Mutating an antibody against an Actinomycetes carrier protein

The target is a carrier domain-containing protein from Actinomycetes, possibly just one domain of it: MSDSTTANDTRDILGGYVQELIGIEEVGQDDLLLDIGGNSLIATMLANRVELAWDFRPTMIELMTCKFGELVDLCTERRGFHGK

The starting antibody Fv, numbered sequentially along each chain, is: VH: EVQLVESGGDLVKPGGSLKLSCAASRFTFSDYDFSWVRQTPDKRLEWVATILTSSSLKYYPDSVKGRFTISRDNAKNTLYLQMSSLRSEDTAMYYCARYDDDYIAYWGQGTSVTVSS VL: DVVMTQTPLSLPVSLGDQASISCRSSQSVLNPFGITALHWYLQKPGQSPKVLMYKVSNRASGVSDRFSGSGSGTDFTLKISRVEAEDLGVYFCSQNLGVPVTFGAGTKLELK

The two are predicted to dock like this:
Amino acid sequence: MSDSTTANDTRDILGGYVQELIGIEEVGQDDLLLDIGGNSLIATMLANRVELAWDFRPTMIELMTCKFGELVDLCTERRGFHGK
Amino acid sequence: EVQLVESGGDLVKPGGSLKLSCAASRFTFSDYDFSWVRQTPDKRLEWVATILTSSSLKYYPDSVKGRFTISRDNAKNTLYLQMSSLRSEDTAMYYCARYDDDYIAYWGQGTSVTVSS
Amino acid sequence: DVVMTQTPLSLPVSLGDQASISCRSSQSVLNPFGITALHWYLQKPGQSPKVLMYKVSNRASGVSDRFSGSGSGTDFTLKISRVEAEDLGVYFCSQNLGVPVTFGAGTKLELK
């Protein structure tokens, strides 16, 4: 699977989690979870979903500091490291 | 028990370069964020660099930005700090630090860097 | 940057004393996730720093219940109920609301 195909898939899946967990219609590339309604419970639930889907867990420092597009890039890289 | 072992500290002249390594073991290296933190001769601690689990996400204070580069090699379980344009104020003990989620939980033993004429 | 101010810088004690170390931040270290990113590290003589307390009041693994942390907003306190010889060293407070990470200047706990 090419990096751009994996990145698009990652963006769609991760965006869907954020939209559902926070209750928003769209999440922009430059949004921080902190700014769009995220909290420690939502961050933990997002990390749980990522772990279930891709067998790695974003850290709390990453969830607090990364823009959505950076989280997509991080997850895309980590998915490639594990082969999915 | 987590192991972090720094190496590569040396005596160098101002303007010189040095590359530090931190060999990690007894945990899954690729799951963790890392920092370099230095302790200056007056015993103060100063954050120097952070790298996230994504190798491209890196952060630096203004004091070292443009001169220092943090990197990681997940296949070798090794964290690096490439230092260039070294100054006397860079003299310090350099510690490799591993985060547990959102706080530094483990520190290595340190490697000593001295920048002197 | 968030400036962390520790008092006192030197704290002479006798074994068995209670000890109290203050850490003040230049701005709140409560993040919007509701996490207070205030941590304490102990550096014993000749050793590297080691985590003592995290997120204000949580003791790291293996840390005696003689240690307690408290505080909120900008004002934090580390207390030692009965100082023992293994407690001597330099105590640093730290914040990390992400990056940058900043540290207090340290409080040296030492025998009178």
């Amino acid at each position: 699977m090419s990096d751009s195909t994996t990145a698009n898939d990652t963006r769609d899946i991760l965006g869907g989690y954020v939209q559902e967990l926070i209750g928003i219609e769209e999440v922009g590339q430059d949004d921080l979870l902190l700014d769009i309604g995220g909290n420690s419970l939502i961050a933990t639930m997002l990390a749980n979903r990522v772990e279930l889907a891709w067998d790695f867990r974003p850290t709390m420092i990453e969830l607090m500091t990364c823009k959505f597009g950076e989280l997509v890039d991080l997850c895309t890289e980590r998915r490639g490291f594990h082969g999915k | 028990e987590v192991q972090l072992v720094e190496s590569g500290g040396d005596l160098v002249k101002p303007g010189g370069s040095l590359k530090l390594s931190c060999a990690a073991s007894r945990f899954t290296f690729s799951d963790y964020d890392f920092s370099w933190v230095r302790q200056t001769p007056d015993k103060r601690l100063e954050w120097v660099a952070t790298i996230l689990t994504s190798s491209s996400l890196k952060y630096y204070p203004d004091s070292v930005k443009g001169r220092f580069t943090i990197s990681r090699d997940n296949a070798k379980n090794t964290l690096y700090l490439q230092m260039s344009s070294l100054r006397s104020e860079d003299t310090a003990m350099y510690y490799c630090a591993r985060y547990d989620d959102d706080y530094i939980a483990y520190w290595g033993q340190g490697t000593s860097v001295t920048v002197s004429s | 940057d968030v400036v962390m101010t520790q008092t006192p810088l030197s704290l002479p004690v006798s074994l068995g004393d209670q000890a109290s170390i203050s850490c003040r931040s230049s701005q709140s270290v409560l993040n919007p996730f509701g996490i207070t990113a205030l941590h304490w590290y102990l550096q014993k003589p000749g050793q590297s720093p080691k985590v003592l307390m995290y997120k204000v009041s949580n003791r790291a693994s293996g840390v005696s219940d003689r240690f307690s942390g408290s505080g909120s907003g900008t004002d934090f306190t580390l207390k030692i109920s009965r100082v023992e010889a293994e407690d001597l060293g330099v105590y640093f407070c730290s914040q990390n609301l992400g990056v940058p990470v900043t540290f207090g200047a340290g409080t040296k706990l030492e025998l009178k």

Every structure and outcome here is a computed prediction, untested by experiment.

The first design is heavy-chain L57G, and computed binding drops sharply. In the parent, this CDR-H2 leucine rests against E70 and L74 on a target helix. Glycine removes the side chain and makes the backbone more flexible, either of which could hurt, but the mutant gets no reliable placement on the target.

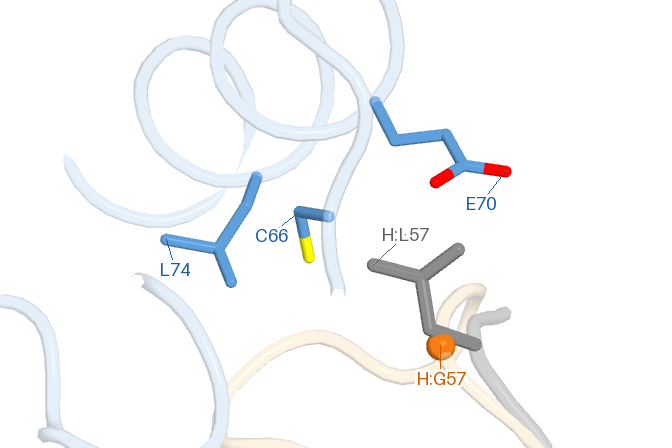
Heavy-chain L57G near target C66, E70 and L74, with the old side chain in gray, the new in orange and target residues in blue. The close-ups each come from a single predicted structure, whose polar contacts are dashed; only those that persist from model to model count as bonds in the text.

Light-chain G98N, in CDR-L3, comes out behind in the prediction. The glycine only grazes target T65, so there is little contact to lose. Asparagine may crowd the loop or restrict its shape, though the modelled complex is too uncertain to tell.

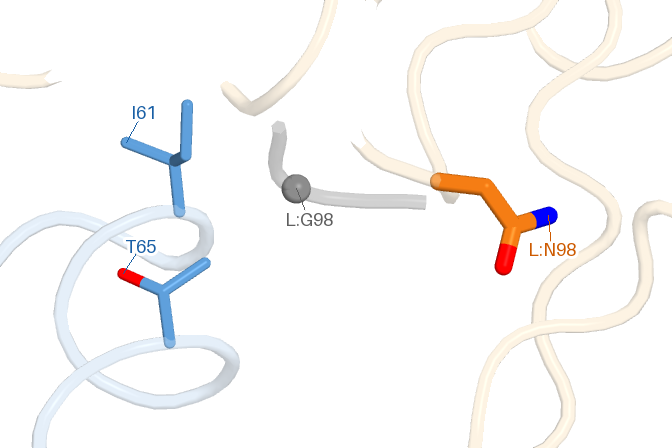
Light-chain G98N, laid onto the parent's pose, with target I61 and T65.

Heavy-chain D31S + L57E ranks far lower, with no dependable binding mode. The parent's D31, in CDR-H1, forms a salt bridge with target R78, which neutral serine cannot do. Meanwhile, glutamate puts a negative charge where leucine lay against target E70. This design alone cannot separate the two effects.

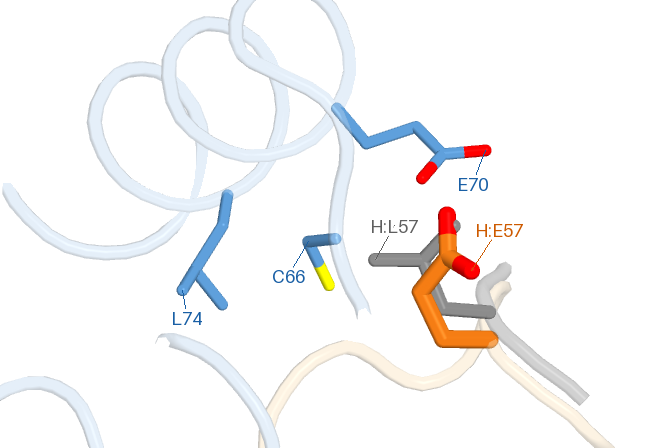
Heavy-chain L57E from the double mutant, with target C66, E70 and L74.

With heavy-chain L57E by itself, the modelled interaction gets weaker. Its placement is again uncertain, but an acid is a plausible mismatch for the target's acidic E70 and hydrophobic L74. The drop is smaller than the double mutant's, suggesting that the salt bridge from heavy-chain D31 is worth keeping.

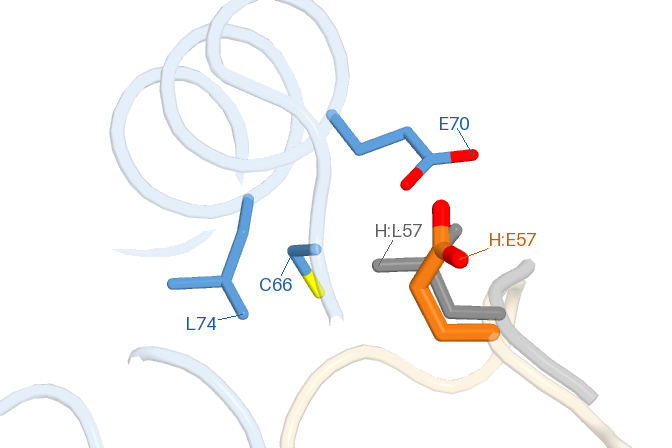
Heavy-chain L57E alone, with target C66, E70 and L74.

Heavy-chain D102E leaves computed binding about level. The CDR-H3 aspartate sits against target M60, while the longer glutamate just brushes M60, I61 and M64. Elsewhere, heavy-chain Y59 picks up target T65 and heavy-chain D33 loses its packing against target T59. These small shifts seem to cancel, and the parent stays.

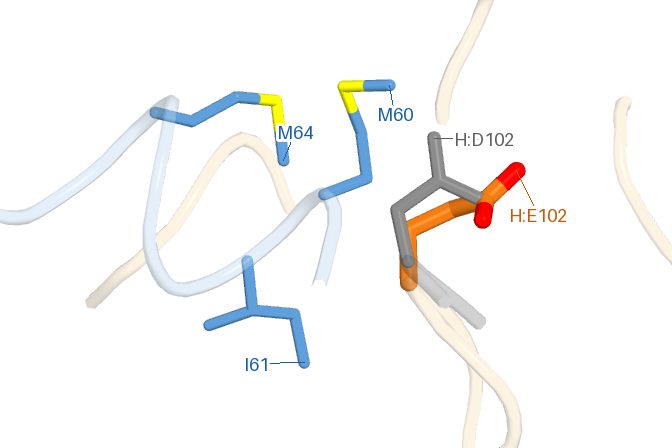
Heavy-chain D102E beside target M60, I61 and M64.

Heavy-chain L52I + D101P is predicted to impair binding severely. In the parent, L52 in CDR-H2 leans on target E62, and D101 in CDR-H3 both touches target M60 and hydrogen bonds to its backbone. Isoleucine branches closer to the main chain, while proline gives up the polar side chain and constrains the loop. The model cannot settle on a complex, and neither mutation can be singled out.

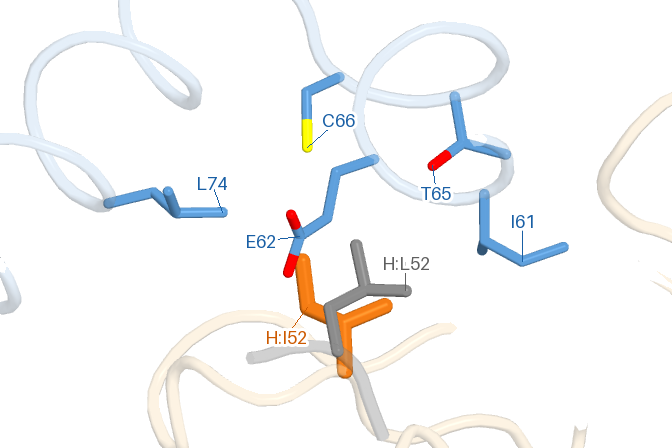
Heavy-chain L52I from the double mutant, with target I61, E62, T65, C66 and L74.

Heavy-chain L52V ranks alongside the parent and is not kept. Valine still reaches target E62, although light-chain F33 slips away from target L33 and G38. Since a smaller, branched residue is tolerated here, suspicion for the previous result leans toward the proline, without proving it responsible.

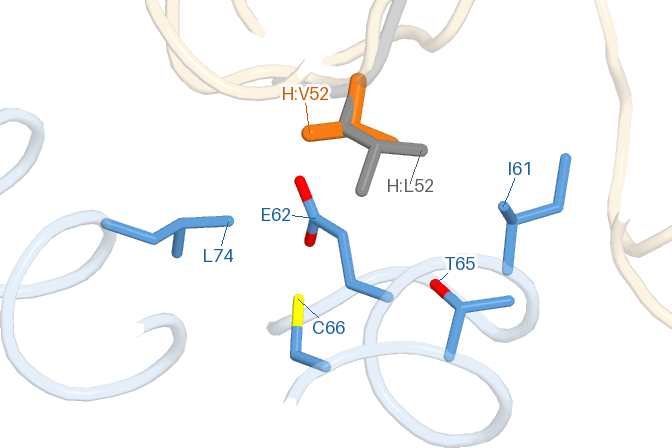
Heavy-chain L52V with target I61, E62, T65, C66 and L74.

Computed binding goes down with light-chain F33M. This CDR-L1 phenylalanine nestles among target L33, L34, G38, N39, S40, A43, M60, L63 and M64, and hydrogen bonds to S40 through its backbone. Methionine retains only the packing with S40, A43, L63 and M64. A flexible, slender side chain probably fills this largely hydrophobic pocket less well than a broad ring.

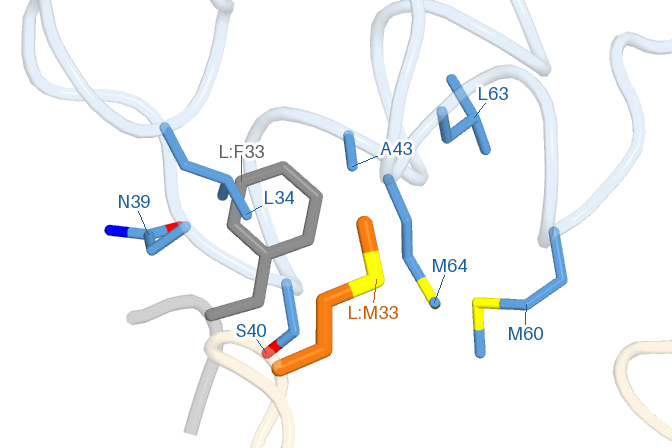
Light-chain F33M among target L34, N39, S40, A43, M60, L63 and M64.

Light-chain P100E comes out far ahead in the prediction and becomes the parent. Neither proline nor glutamate makes a lasting contact with the target from this CDR-L3 position, so the contacts do not explain the gain. An indirect effect on loop shape or on the pairing of the two chains is possible.

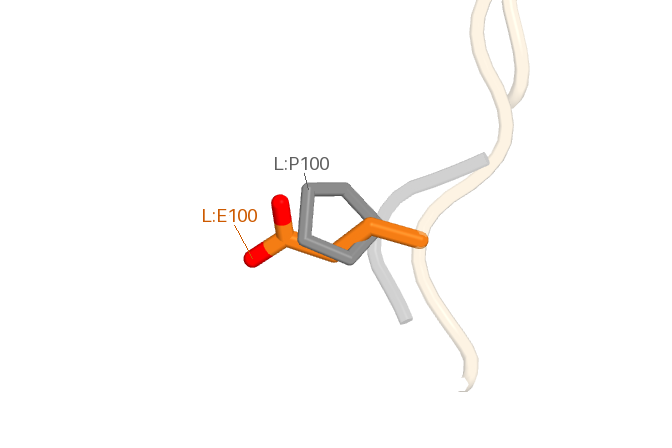
Light-chain P100E, with no target residue close enough to be drawn.

Heavy-chain S30I is predicted to improve binding and is carried forward. Like serine, the CDR-H1 isoleucine makes a backbone hydrogen bond with target R78 and lies against target F81. Its larger hydrophobic surface may suit that aromatic neighbor better. Across the interface, light-chain P32 also gains contact with target M64.

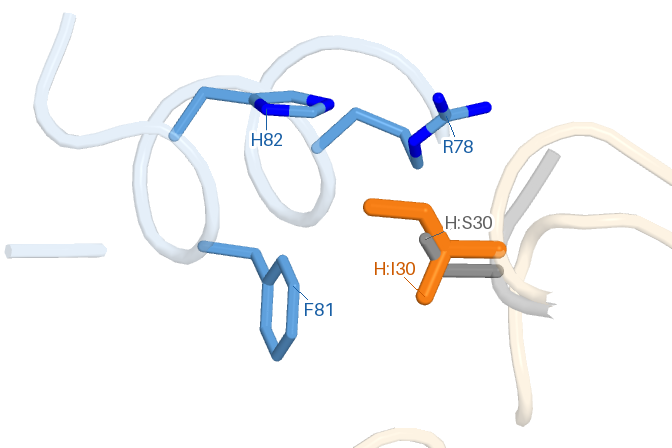
Heavy-chain S30I beside target R78, F81 and H82.

On this parent, heavy-chain L57S makes no clear difference to computed binding and is set aside. The leucine now rests only on target E70, and serine merely skims target C66. Heavy-chain S54 trades its hydrogen bond with target E77 for a backbone-mediated one with E62, while heavy-chain I30 and L52 add packing on target R78 and I61, respectively. Leucine is evidently dispensable in this background. The earlier losses may reflect glycine's flexibility and glutamate's charge, or a parent that relied more on the leucine.

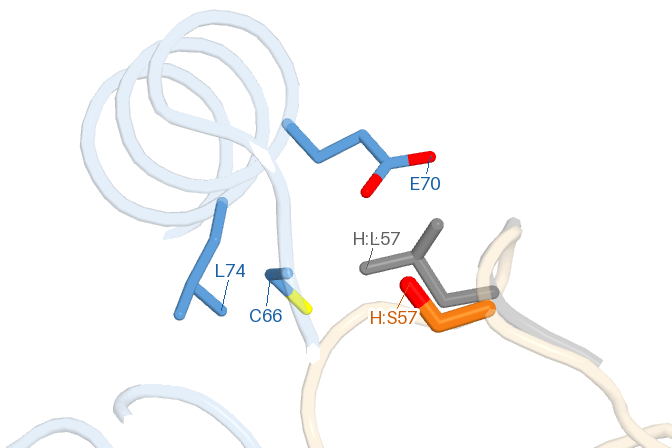
Heavy-chain L57S with target C66, E70 and L74.

Light-chain P32G + V99L strengthens the modelled interaction, and both mutations join the parent. In CDR-L1, glycine gives up proline's packing on target L34 and M64, keeping just a faint touch on L34. In CDR-L3, leucine settles against target T65, where valine only brushed I61 and T65.

The heavy chain adjusts too. Its D101 gains a backbone-to-backbone hydrogen bond with target I61, and its D102 takes over from Y99 in packing on I61. Heavy-chain D33 shifts its packing from target T59 to E62. A better-seated CDR-H3 could explain the gain, but the credit belongs to the pair.

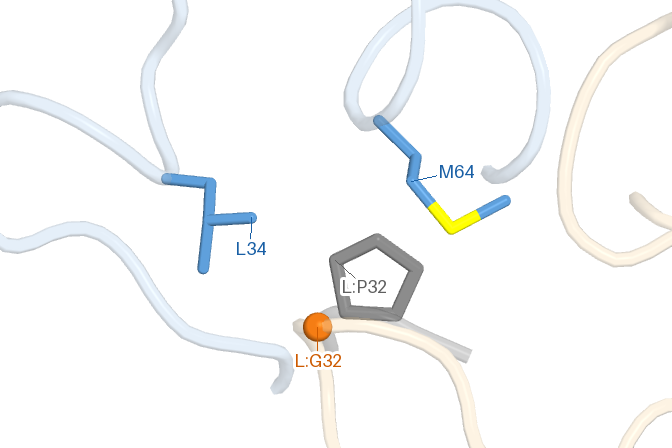
Light-chain P32G from the double mutant, with target L34 and M64.

Heavy-chain S54Q ranks lower. In CDR-H2, glutamine preserves serine's packing on target L74 and its hydrogen bond to target E77. The losses are farther away, where heavy-chain D101 and D102 let go of target I61, and heavy-chain L52 and Y99 touch it instead. The longer side chain may nudge the antibody out of its new seating.

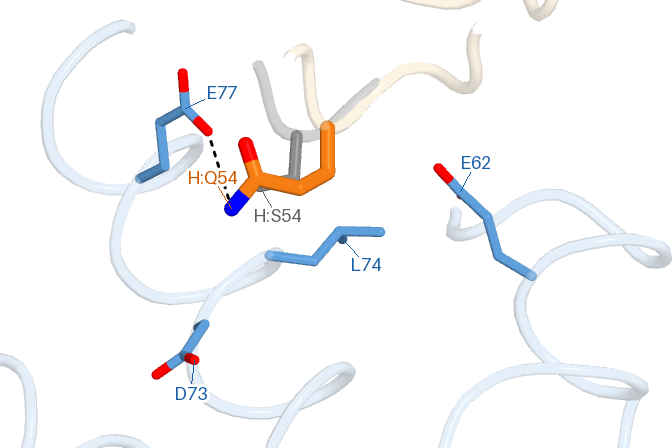
Heavy-chain S54Q with target E62, D73, L74 and E77.

Heavy-chain S54R also falls behind in the prediction. Arginine forms a salt bridge with target E77, but gives up the packing on target L74, and the same CDR-H3 contacts with target I61 disappear. Together, these two designs suggest that a small side chain matters more here than a complementary charge.

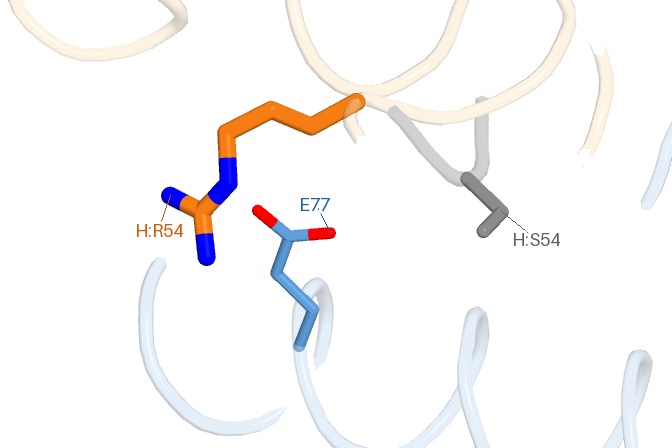
Heavy-chain S54R with target E77, the parent laid onto the new pose.

For heavy-chain D33S, computed binding declines. The CDR-H1 aspartate sits close to the like charge of target E62, but it also packs there and hydrogen bonds to target T59. Serine loses that bond and only grazes T59, I61 and E62, while light-chain N31 loses contact with target M64. The aspartate's fit apparently outweighs any repulsion.

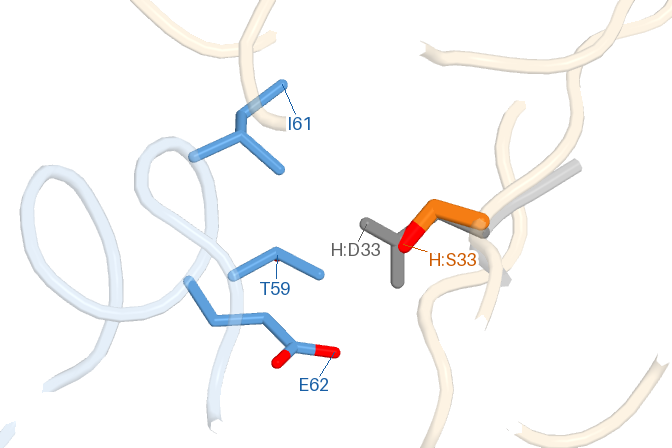
Heavy-chain D33S beside target T59, I61 and E62.

Heavy-chain D101R weakens the modelled interaction. Arginine keeps the packing on target M60 and the backbone bond with target I61, but loses the hydrogen bond to M60's backbone. That fits a need for an acceptor, which aspartate supplies and arginine's side chain does not. Heavy-chain D102 and light-chain N31 also lose contacts, and fresh packing on target T59 and I61 seems not to compensate.

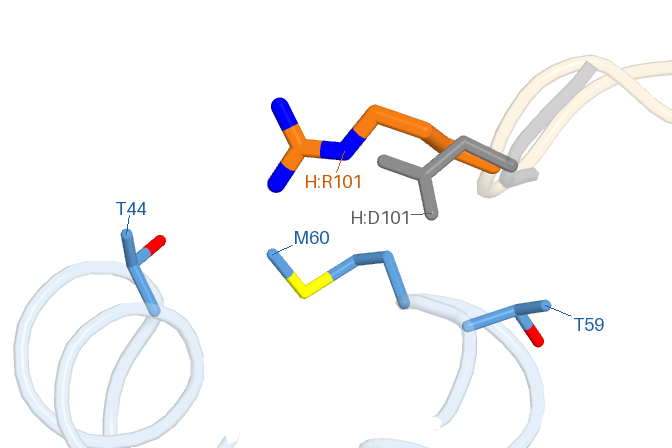
Heavy-chain D101R with target T44, T59 and M60.

Heavy-chain D33K sends computed binding steeply down. Lysine might in principle pair with target E62, but it is much longer than aspartate and cannot accept a hydrogen bond from target T59. No trustworthy complex emerges. As with serine, losing the aspartate's fit is a likely cause, perhaps compounded by crowding.

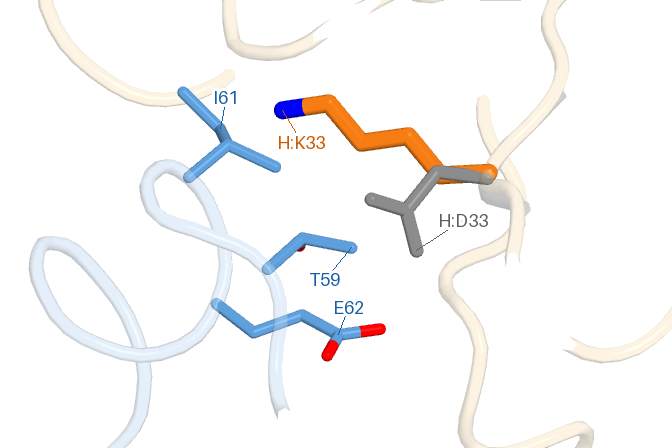
Heavy-chain D33K, laid onto the parent's pose, with target T59, I61 and E62.

The best design combines heavy-chain S30I with light-chain P32G + V99L + P100E. It ranks far above the start, and its interface is modelled with confidence.

Its sequence is: VH: EVQLVESGGDLVKPGGSLKLSCAASRFTFIDYDFSWVRQTPDKRLEWVATILTSSSLKYYPDSVKGRFTISRDNAKNTLYLQMSSLRSEDTAMYYCARYDDDYIAYWGQGTSVTVSS VL: DVVMTQTPLSLPVSLGDQASISCRSSQSVLNGFGITALHWYLQKPGQSPKVLMYKVSNRASGVSDRFSGSGSGTDFTLKISRVEAEDLGVYFCSQNLGLEVTFGAGTKLELK

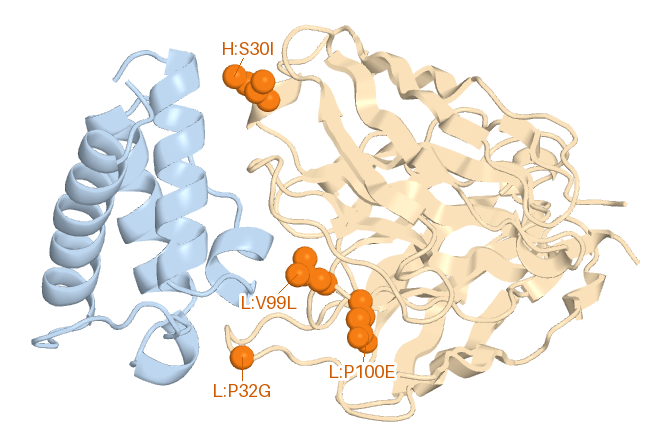
The final complex, with the target in pale blue, the antibody in pale orange and side chains that differ from the start as orange spheres.

For this target, the predictions favor an aromatic ring at light-chain 33, filling the pocket around target L34, A43, M60, L63 and M64. They favor aspartates at heavy-chain 33 and 101 for hydrogen bonds to target T59 and the M60 backbone, and probably at heavy-chain 31 to pair with target R78. Heavy-chain 30 prefers isoleucine to serine, and heavy-chain 54 does best small and polar beside target L74 and E77. Heavy-chain T53 and S55 hydrogen bond to target E62 and E77, though neither was varied.

In the light chain, the predictions also favor glutamate at 100, for reasons the contacts leave open, glycine at 32 together with leucine at 99, and the original glycine at 98. Heavy-chain 52 tolerates valine, 102 glutamate and 57 serine. They argue against glycine or glutamate at heavy-chain 57, long side chains at heavy-chain 54, and positive charges at heavy-chain 33 or 101, even where a nearby acid on the target makes a salt bridge tempting.